The target is a nuclear transport factor 2 domain-containing protein from Corallincola, possibly a single domain of it.

Target sequence: MEALRLLFQSYHAAFERLDPAAISDCYLLPCATSDGDGNAVFADLQSLRNKFALNCQQLQAAGYTSSDFEILEYQPLGDHAASVKVAWSVSFNEQQQHFGTLYLCHLVAERWKIFSAQVFPF

Starting antibody Fv, numbered sequentially along each chain: VH: EVQLVESGGGLVQPGGSLRLSCAASGFTSSVQFAHWVRQAPGKGLEWLGEIFLKVGDTDYADSVKGRFTISADTSKNTAYLQMNSLRAEDTAVYYCARGSPKKISAGFAYWGQGTLVTVSS VL: DIQMTQSPSSLSASVGDRVTITCRASQDIDNKLAWYQQKPGKAPKLLIYSADKLQSGVPSRFSGSGSGTDFTLTISSLQPEDFATYYCQQTYGVPFTFGQGTKVEIK

This is the structural model for those sequences.
Amino acid sequence: MEALRLLFQSYHAAFERLDPAAISDCYLLPCATSDGDGNAVFADLQSLRNKFALNCQQLQAAGYTSSDFEILEYQPLGDHAASVKVAWSVSFNEQQQHFGTLYLCHLVAERWKIFSAQVFPF
Amino acid sequence: EVQLVESGGGLVQPGGSLRLSCAASGFTSSVQFAHWVRQAPGKGLEWLGEIFLKVGDTDYADSVKGRFTISADTSKNTAYLQMNSLRAEDTAVYYCARGSPKKISAGFAYWGQGTLVTVSS
Amino acid sequence: DIQMTQSPSSLSASVGDRVTITCRASQDIDNKLAWYQQKPGKAPKLLIYSADKLQSGVPSRFSGSGSGTDFTLTISSLQPEDFATYYCQQTYGVPFTFGQGTKVEIK
């Protein structure tokens, strides 16, 4: 479980830096996201990096100051997969948004990666 | 009400072994990790290790890795600390601890009363 | 391993004083820091988690602040029952190391 904790710490740190390449490195390709903008599938690294570059630009334009996360639950799915439910708080000029994401993760070559992210409201 | 109760402490010779138990009761939601922490007389707190209760995966501090083993019996709501190759510096009060059921990184909200282990010839 | 260094090692203060205790991590731990109070012969009691969140049942005179590497516990008006040793703990990653403790004595 420590390796899964480290994955989400790295993912969060990459968002704090607004670094699309580091964010994308937390994902296994192909991957899928589902959020308020709908469902998307990313089959190559450049398309995933472009997605996160846009997300980082949008956060910056909206006045992003920080984010915080808390892992609510780890659920093992055999030896090489897990789901991870995370609570996010994102701050914009002293306003906050709260949402959850359910991540599906695989262990590949001794490294955990995200291959699916499902954003949900609380 | 939530309770954690350690047992199994006592006097043991260097090189000996001892098994501690931590019985948990009153938890209404799933707690994901059990932890062991010790405190030598007059000293600070030292985290020893944890067990992920859903699977049994463990992690240890370097000071006890290879000598101490954490296990759990979820049907009995009990965690265990098996201590082998005990040394004088292992003399301490041993606590079991739990975090909040819904917050993995929120520190240890629940502690037992502690059990004393004395390693002396 | 992440080392946690508390300052001061001990202090004396009068009832009603504002007391601050600091904790420094050897690397960035985000906000993953907890504070504990321990009285002689008792188990530690969680005061603050996630750097600044007050645990249920803890008096509001206790507060925490900081992120990254530098953290502070503040007691706004010291009471006689606050005589204790205080520990920080990083909850960022295994091993979940504690600071060495700060003993608070009331004059």

All structures and binding outcomes here come from computation, not experiment.

Round 1 swaps F to W at VH position 52. With this swap, predicted binding falls sharply relative to the starting design, which is the current lead. VH F52, in CDR-H2, rests against target M1, Y74 and P76. The variant has no reliable pose, but the larger indole may be a poor fit for this nonpolar patch.

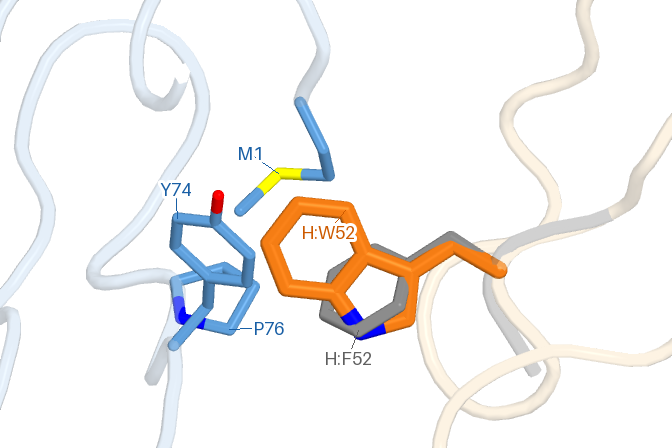
F to W at VH position 52, overlaid on the earlier pose beside target M1, Y74 and P76, with the old side chain gray, the new one orange and the target blue. Here and below, any dashes link polar atoms that lie close in one sampled model; some don't hold up in repeat predictions, and the text doesn't count them.

Round 2 combines Q to N at VH position 32, K to R at VH 54, V to L at VH 55 and Y to H at VL 92. The model suggests much weaker binding. In the lead, VH Q32 hydrogen-bonds to the backbone of target L72 and Y74. VH K54 forms a salt bridge with target E73 and hydrogen-bonds to Y74 and Q75, while VH V55 touches target P76 and VL Y92 lies against target Q9. The swaps are conservative, yet each alters reach or shape. No dependable pose emerges, and none can be singled out.

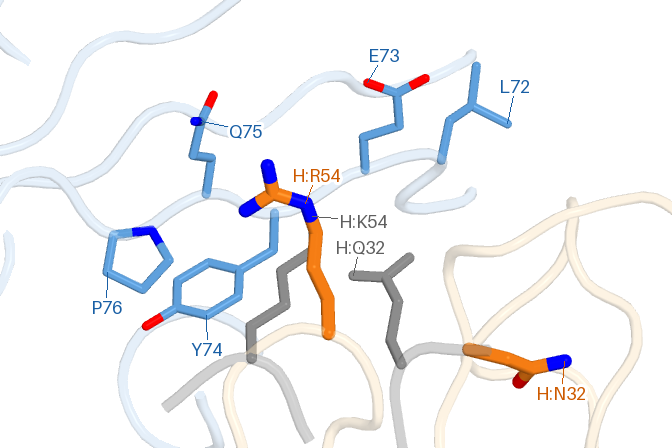
K to R at VH position 54 and Q to N at VH 32, with target L72 through P76.

Round 3 swaps K to R at VL position 53. Compared with the current lead, this binder shows a large loss of predicted affinity. VL K53, in CDR-L2, only grazes target D68, and arginine keeps its charge. The variant cannot be placed with confidence, and the contacts do not explain the drop.

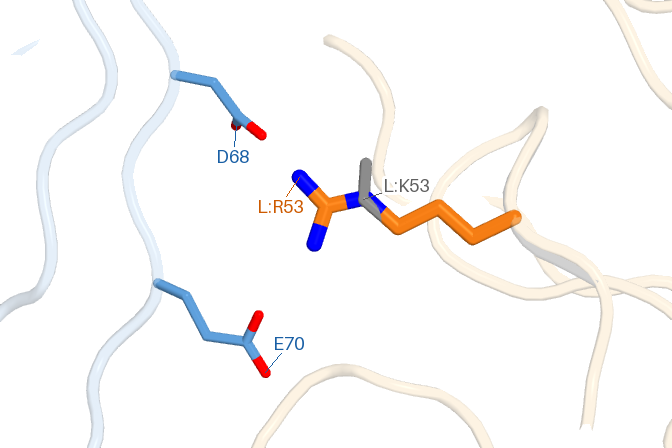
K to R at VL position 53, overlaid on the earlier pose near target D68 and E70.

Round 4 swaps Q to Y at VH position 32. With tyrosine here, binding is expected to be greatly reduced. The CDR-H1 glutamine lies against target E73 and bonds to the strand backbone on either side of it. The variant's pose is uncertain, but a rigid ring probably cannot reproduce the geometry of that flexible amide.

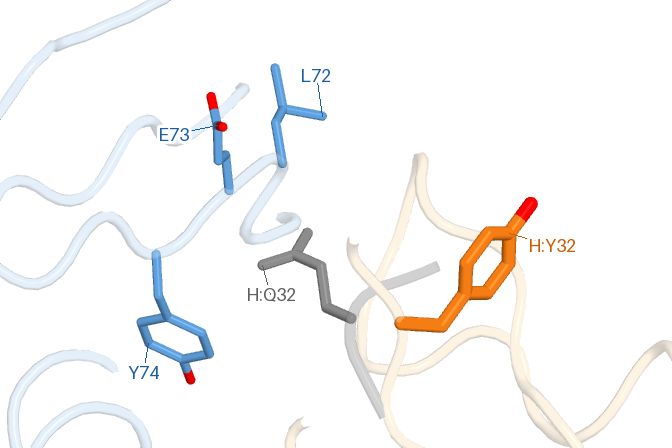
Q to Y at VH position 32, overlaid on the earlier pose with target L72, E73 and Y74.

Round 5 swaps Y to W at VL position 92. The resulting binder is predicted to bind worse. VL Y92, in CDR-L3, leans on Q9 in a target helix and hydrogen-bonds to it through its own backbone. Tryptophan could in principle do both, and without a trustworthy pose the cause stays unclear.

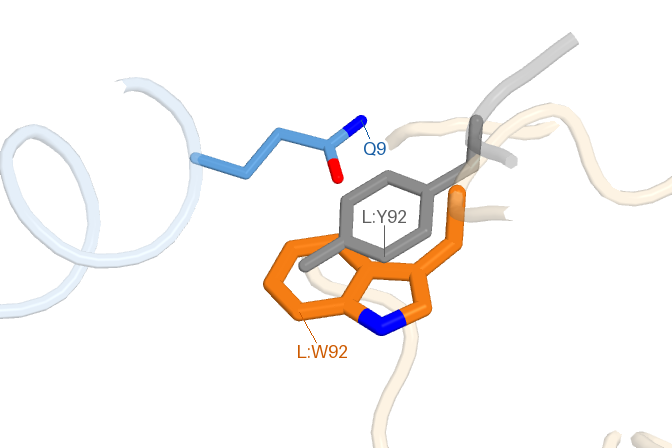
Y to W at VL position 92, with target Q9.

Round 6 combines F to K at VH position 33, D to L at VL 30, N to F at VL 31 and Y to V at VL 92. Against the current lead, computed affinity drops steeply. The swaps put a charge where VH F33 meets target M1 and Y74, and remove the ring beside target Q9. They also take away the polar groups with which VL D30 and VL N31 bond to target H12 and D68, respectively. Any of these could matter, and no reliable pose is available to separate them.

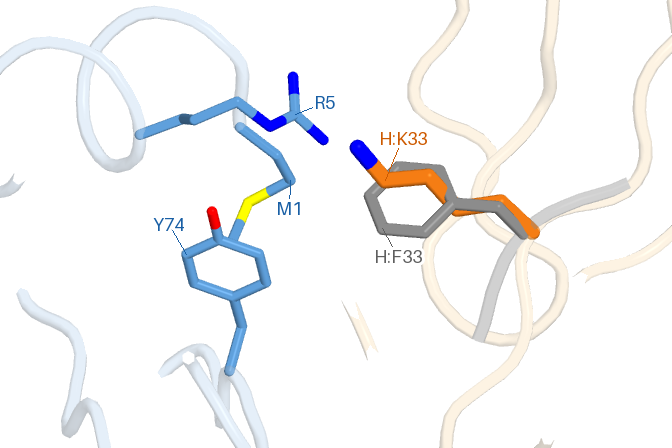
F to K at VH position 33, overlaid on the earlier pose near target M1, R5 and Y74.

Round 7 combines K to G at VH position 102, D to K at VL 30, Y to W at VL 92 and V to L at VL 94. With these swaps, predicted binding improves, and all four carry forward in the current lead.

VL D30 sat close to the like-charged target D68. Lysine removes that likely repulsion and rests against target H12 instead of hydrogen-bonding to it. VL W92 keeps the Q9 contacts and also reaches target F69, while VL L94 stays against target E2 but loses the backbone hydrogen bond. VH position 102 makes only glancing contact before and after. Elsewhere, VH I104 gains contact with target L72, VH Q32 loses its bond to that residue, and VH K103 eases away from target E70. No single swap earns the credit, and since VL W92 alone fared worse, any benefit from it appears to depend on the others.

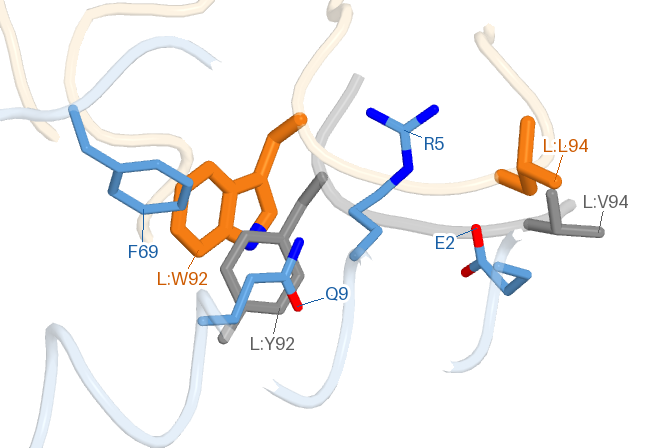
Y to W at VL position 92 and V to L at VL 94, with target E2, R5, Q9 and F69.

Round 8 swaps F to I at VH position 52. The model points to far poorer binding and gives no credible pose. Isoleucine is still hydrophobic, but lacks the flat face that phenylalanine presents to target M1, Y74 and P76. Nonpolar character alone seems insufficient here.

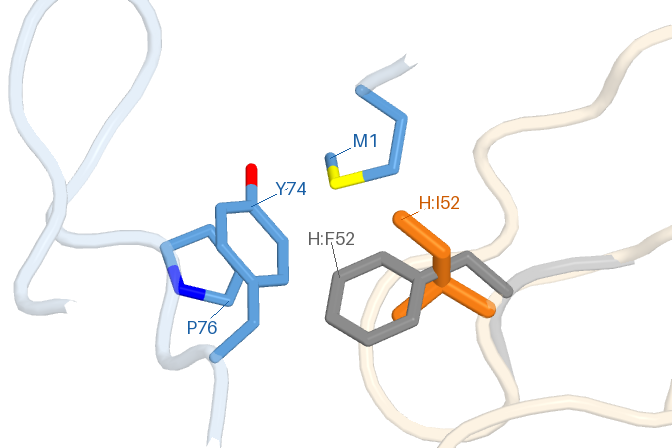
F to I at VH position 52, with target M1, Y74 and P76.

Round 9 combines Q to N at VH position 32, K to S at VH 54, K to R at VH 103 and W to Y at VL 92. Relative to the current lead, much predicted affinity is lost. Serine cannot keep the salt bridge to target E73, asparagine has less reach toward the target Y74 backbone, and tyrosine offers less surface to target F69. VH K103 only brushes target E70 and L72. The pose is unresolved, and so is each swap's share.

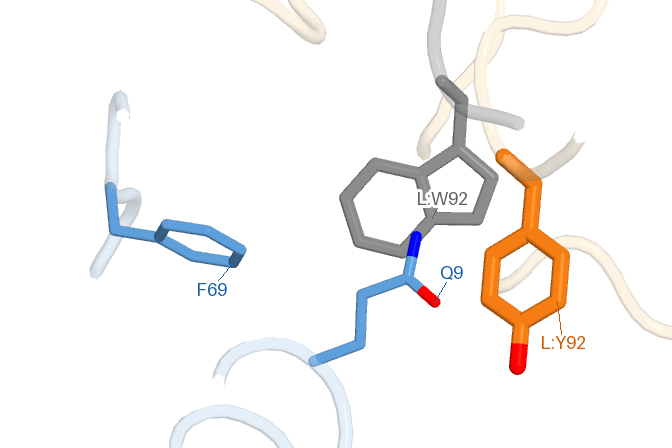
W to Y at VL position 92, with target Q9 and F69.

Round 10 combines G to I at VH position 102, I to V at VH 104, W to F at VL 92 and L to R at VL 94. With this set, modelled binding is strongly reduced. VH I104 lies along target I71 through Y74, and the nearby glycine may allow a CDR-H3 shape that isoleucine hinders. The VL swaps shrink the ring at target Q9 and F69 and put a positive charge by target E2. Lacking a firm pose, the cause cannot be assigned.

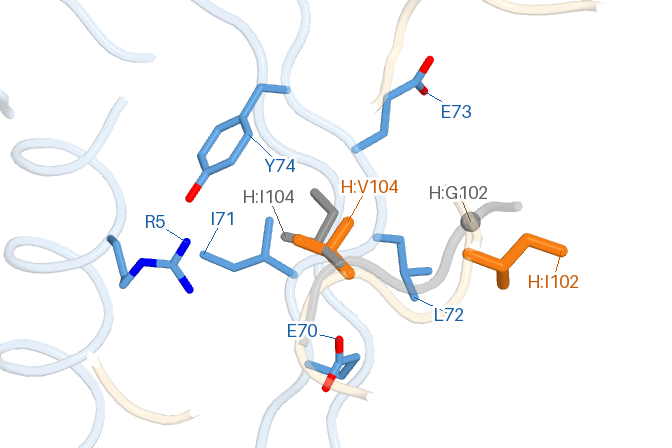
I to V at VH position 104 and G to I at VH 102, overlaid on the earlier pose with target R5 and E70 through Y74.

Round 11 combines F to V at VH position 33, V to F at VH 55, I to Y at VH 104 and K to Q at VL 30. This binder is expected to bind far worse. It loses a ring against target Y74, adds bulk at target P76 and along the I71 strand, and drops the charge beside target H12. Poor shape matching is plausible, but there is no reliable pose to confirm it.

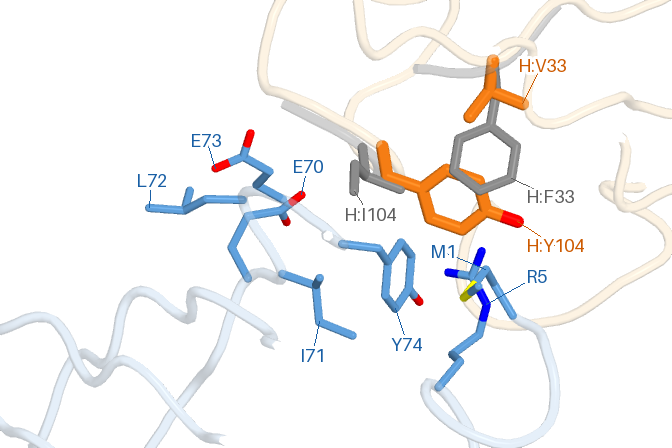
I to Y at VH position 104 and F to V at VH 33, overlaid on the earlier pose with target M1, R5 and E70 through Y74.

Round 12 swaps F to Q at VH position 52. Compared with the current lead, predicted affinity falls heavily, and the pose is uncertain. A polar amide is probably a poor substitute for the ring against target M1, Y74 and P76.

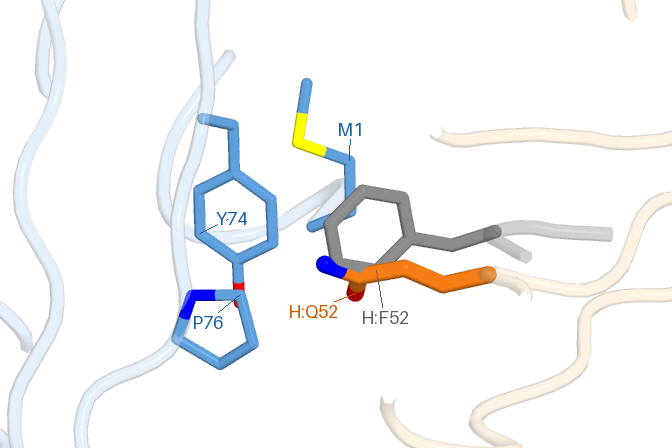
F to Q at VH position 52, with target M1, Y74 and P76.

Round 13 swaps I to T at VH position 104. With threonine in place, predicted binding is enhanced, and this design becomes the current lead. Isoleucine only packed along target I71 through Y74. Threonine still touches I71 and Y74, while its hydroxyl and backbone both hydrogen-bond to the target E70 side chain and I71 backbone. Neighboring VH S105 also gains a bond to target E70. A small, branched, polar residue seems to suit this strand because it satisfies exposed polar groups while keeping some packing.

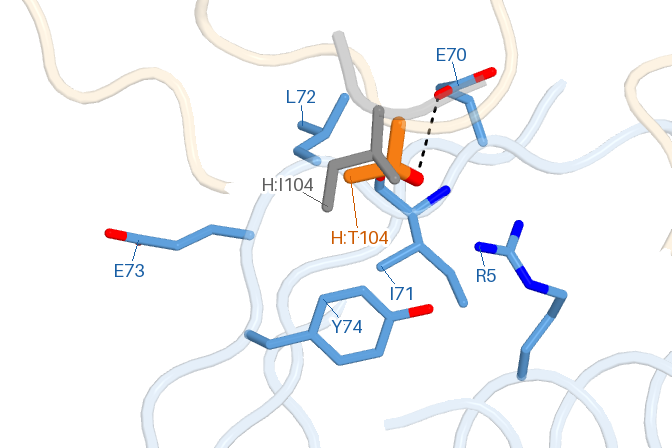
I to T at VH position 104, with target R5 and E70 through Y74.

Round 14 swaps F to W at VH position 52, this time on the current lead. The model indicates much worse binding. Tryptophan keeps the contacts with target M1, Y74 and P76 and adds L4 and Q75, and VL L94 now touches target R5. However, the salt bridge from VH K54 to target E73 and a hydrogen bond from VH T104 to target E70 disappear, and VH D59 comes near the like-charged target E2. The extra bulk appears to buy packing at the cost of polar contacts.

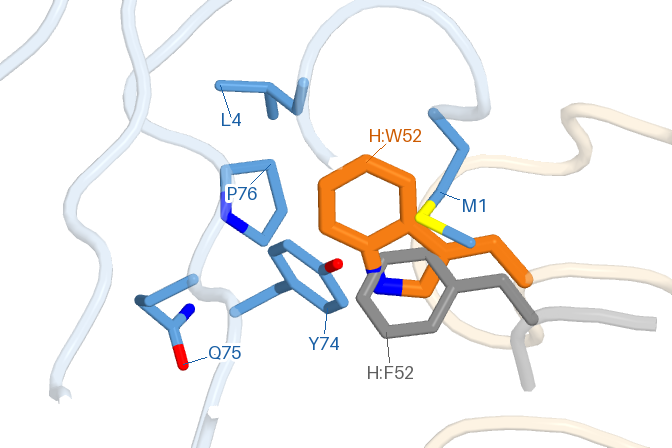
F to W at VH position 52, with target M1, L4, Y74, Q75 and P76.

Round 15 swaps Q to N at VH position 32. Against the current lead, the binder shows a large computed loss of affinity. Glutamine lay against target E73 and Y74 and bonded to the Y74 backbone. Asparagine instead bonds to target E70 and the I71 backbone in a shifted pose. VH F33 moves from target Y74 to R5, and VH V55 picks up Y74. VH F52 loses target P76, the VH K54 salt bridge breaks, and VH D59 approaches target E2. Glutamine's length probably helps keep the binder in register.

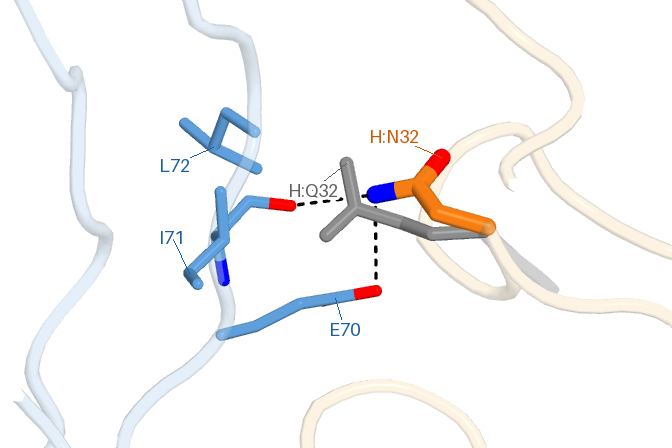
Q to N at VH position 32, with the old binder overlaid on the new pose near target E70, I71 and L72.

The best design overall comes from round 13. It carries G102 and T104 in VH and K30, W92 and L94 in VL. It is predicted to bind far better than the start, with moderate confidence in the modelled interface.

Final sequence: VH: EVQLVESGGGLVQPGGSLRLSCAASGFTSSVQFAHWVRQAPGKGLEWLGEIFLKVGDTDYADSVKGRFTISADTSKNTAYLQMNSLRAEDTAVYYCARGSPGKTSAGFAYWGQGTLVTVSS VL: DIQMTQSPSSLSASVGDRVTITCRASQDIKNKLAWYQQKPGKAPKLLIYSADKLQSGVPSRFSGSGSGTDFTLTISSLQPEDFATYYCQQTWGLPFTFGQGTKVEIK

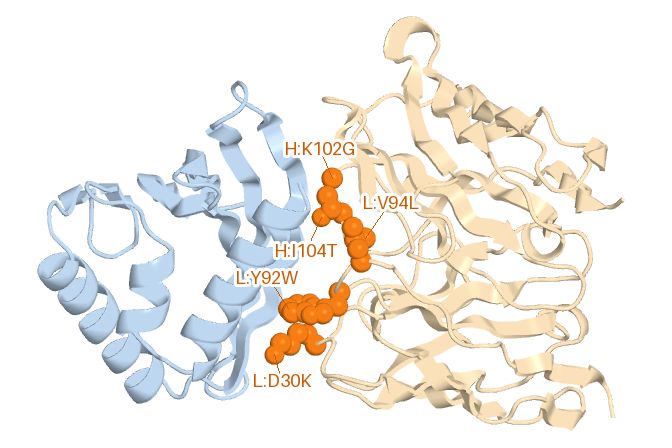
The final complex, with the target pale blue, the binder pale orange and side chains that differ from the start as orange spheres.

The predictions favor a binder that follows the target strand from F69 to P76 with well-placed polar groups. That means threonine at VH 104 and serine at VH 105 around E70 and I71, glutamine at VH 32 for the Y74 backbone, and lysines at VH 54 and VL 32 for E73 and E70. The target's M1, Y74 and P76 patch prefers phenylalanine at VH 52, flanked by VH F33 and VH V55. Along the target helix, VL K30, W92 and L94 meet H12, Q9 and E2, though they are supported only as a set together with VH G102.

The predictions disfavor larger, aliphatic or polar replacements for VH F52, shorter or aromatic replacements for VH Q32, and arginine at VL 53. Acidic side chains near target D68 or E2 also look unwise, although no swap tests this alone. Added packing appears not to pay when it displaces the salt bridge and hydrogen bonds along the strand.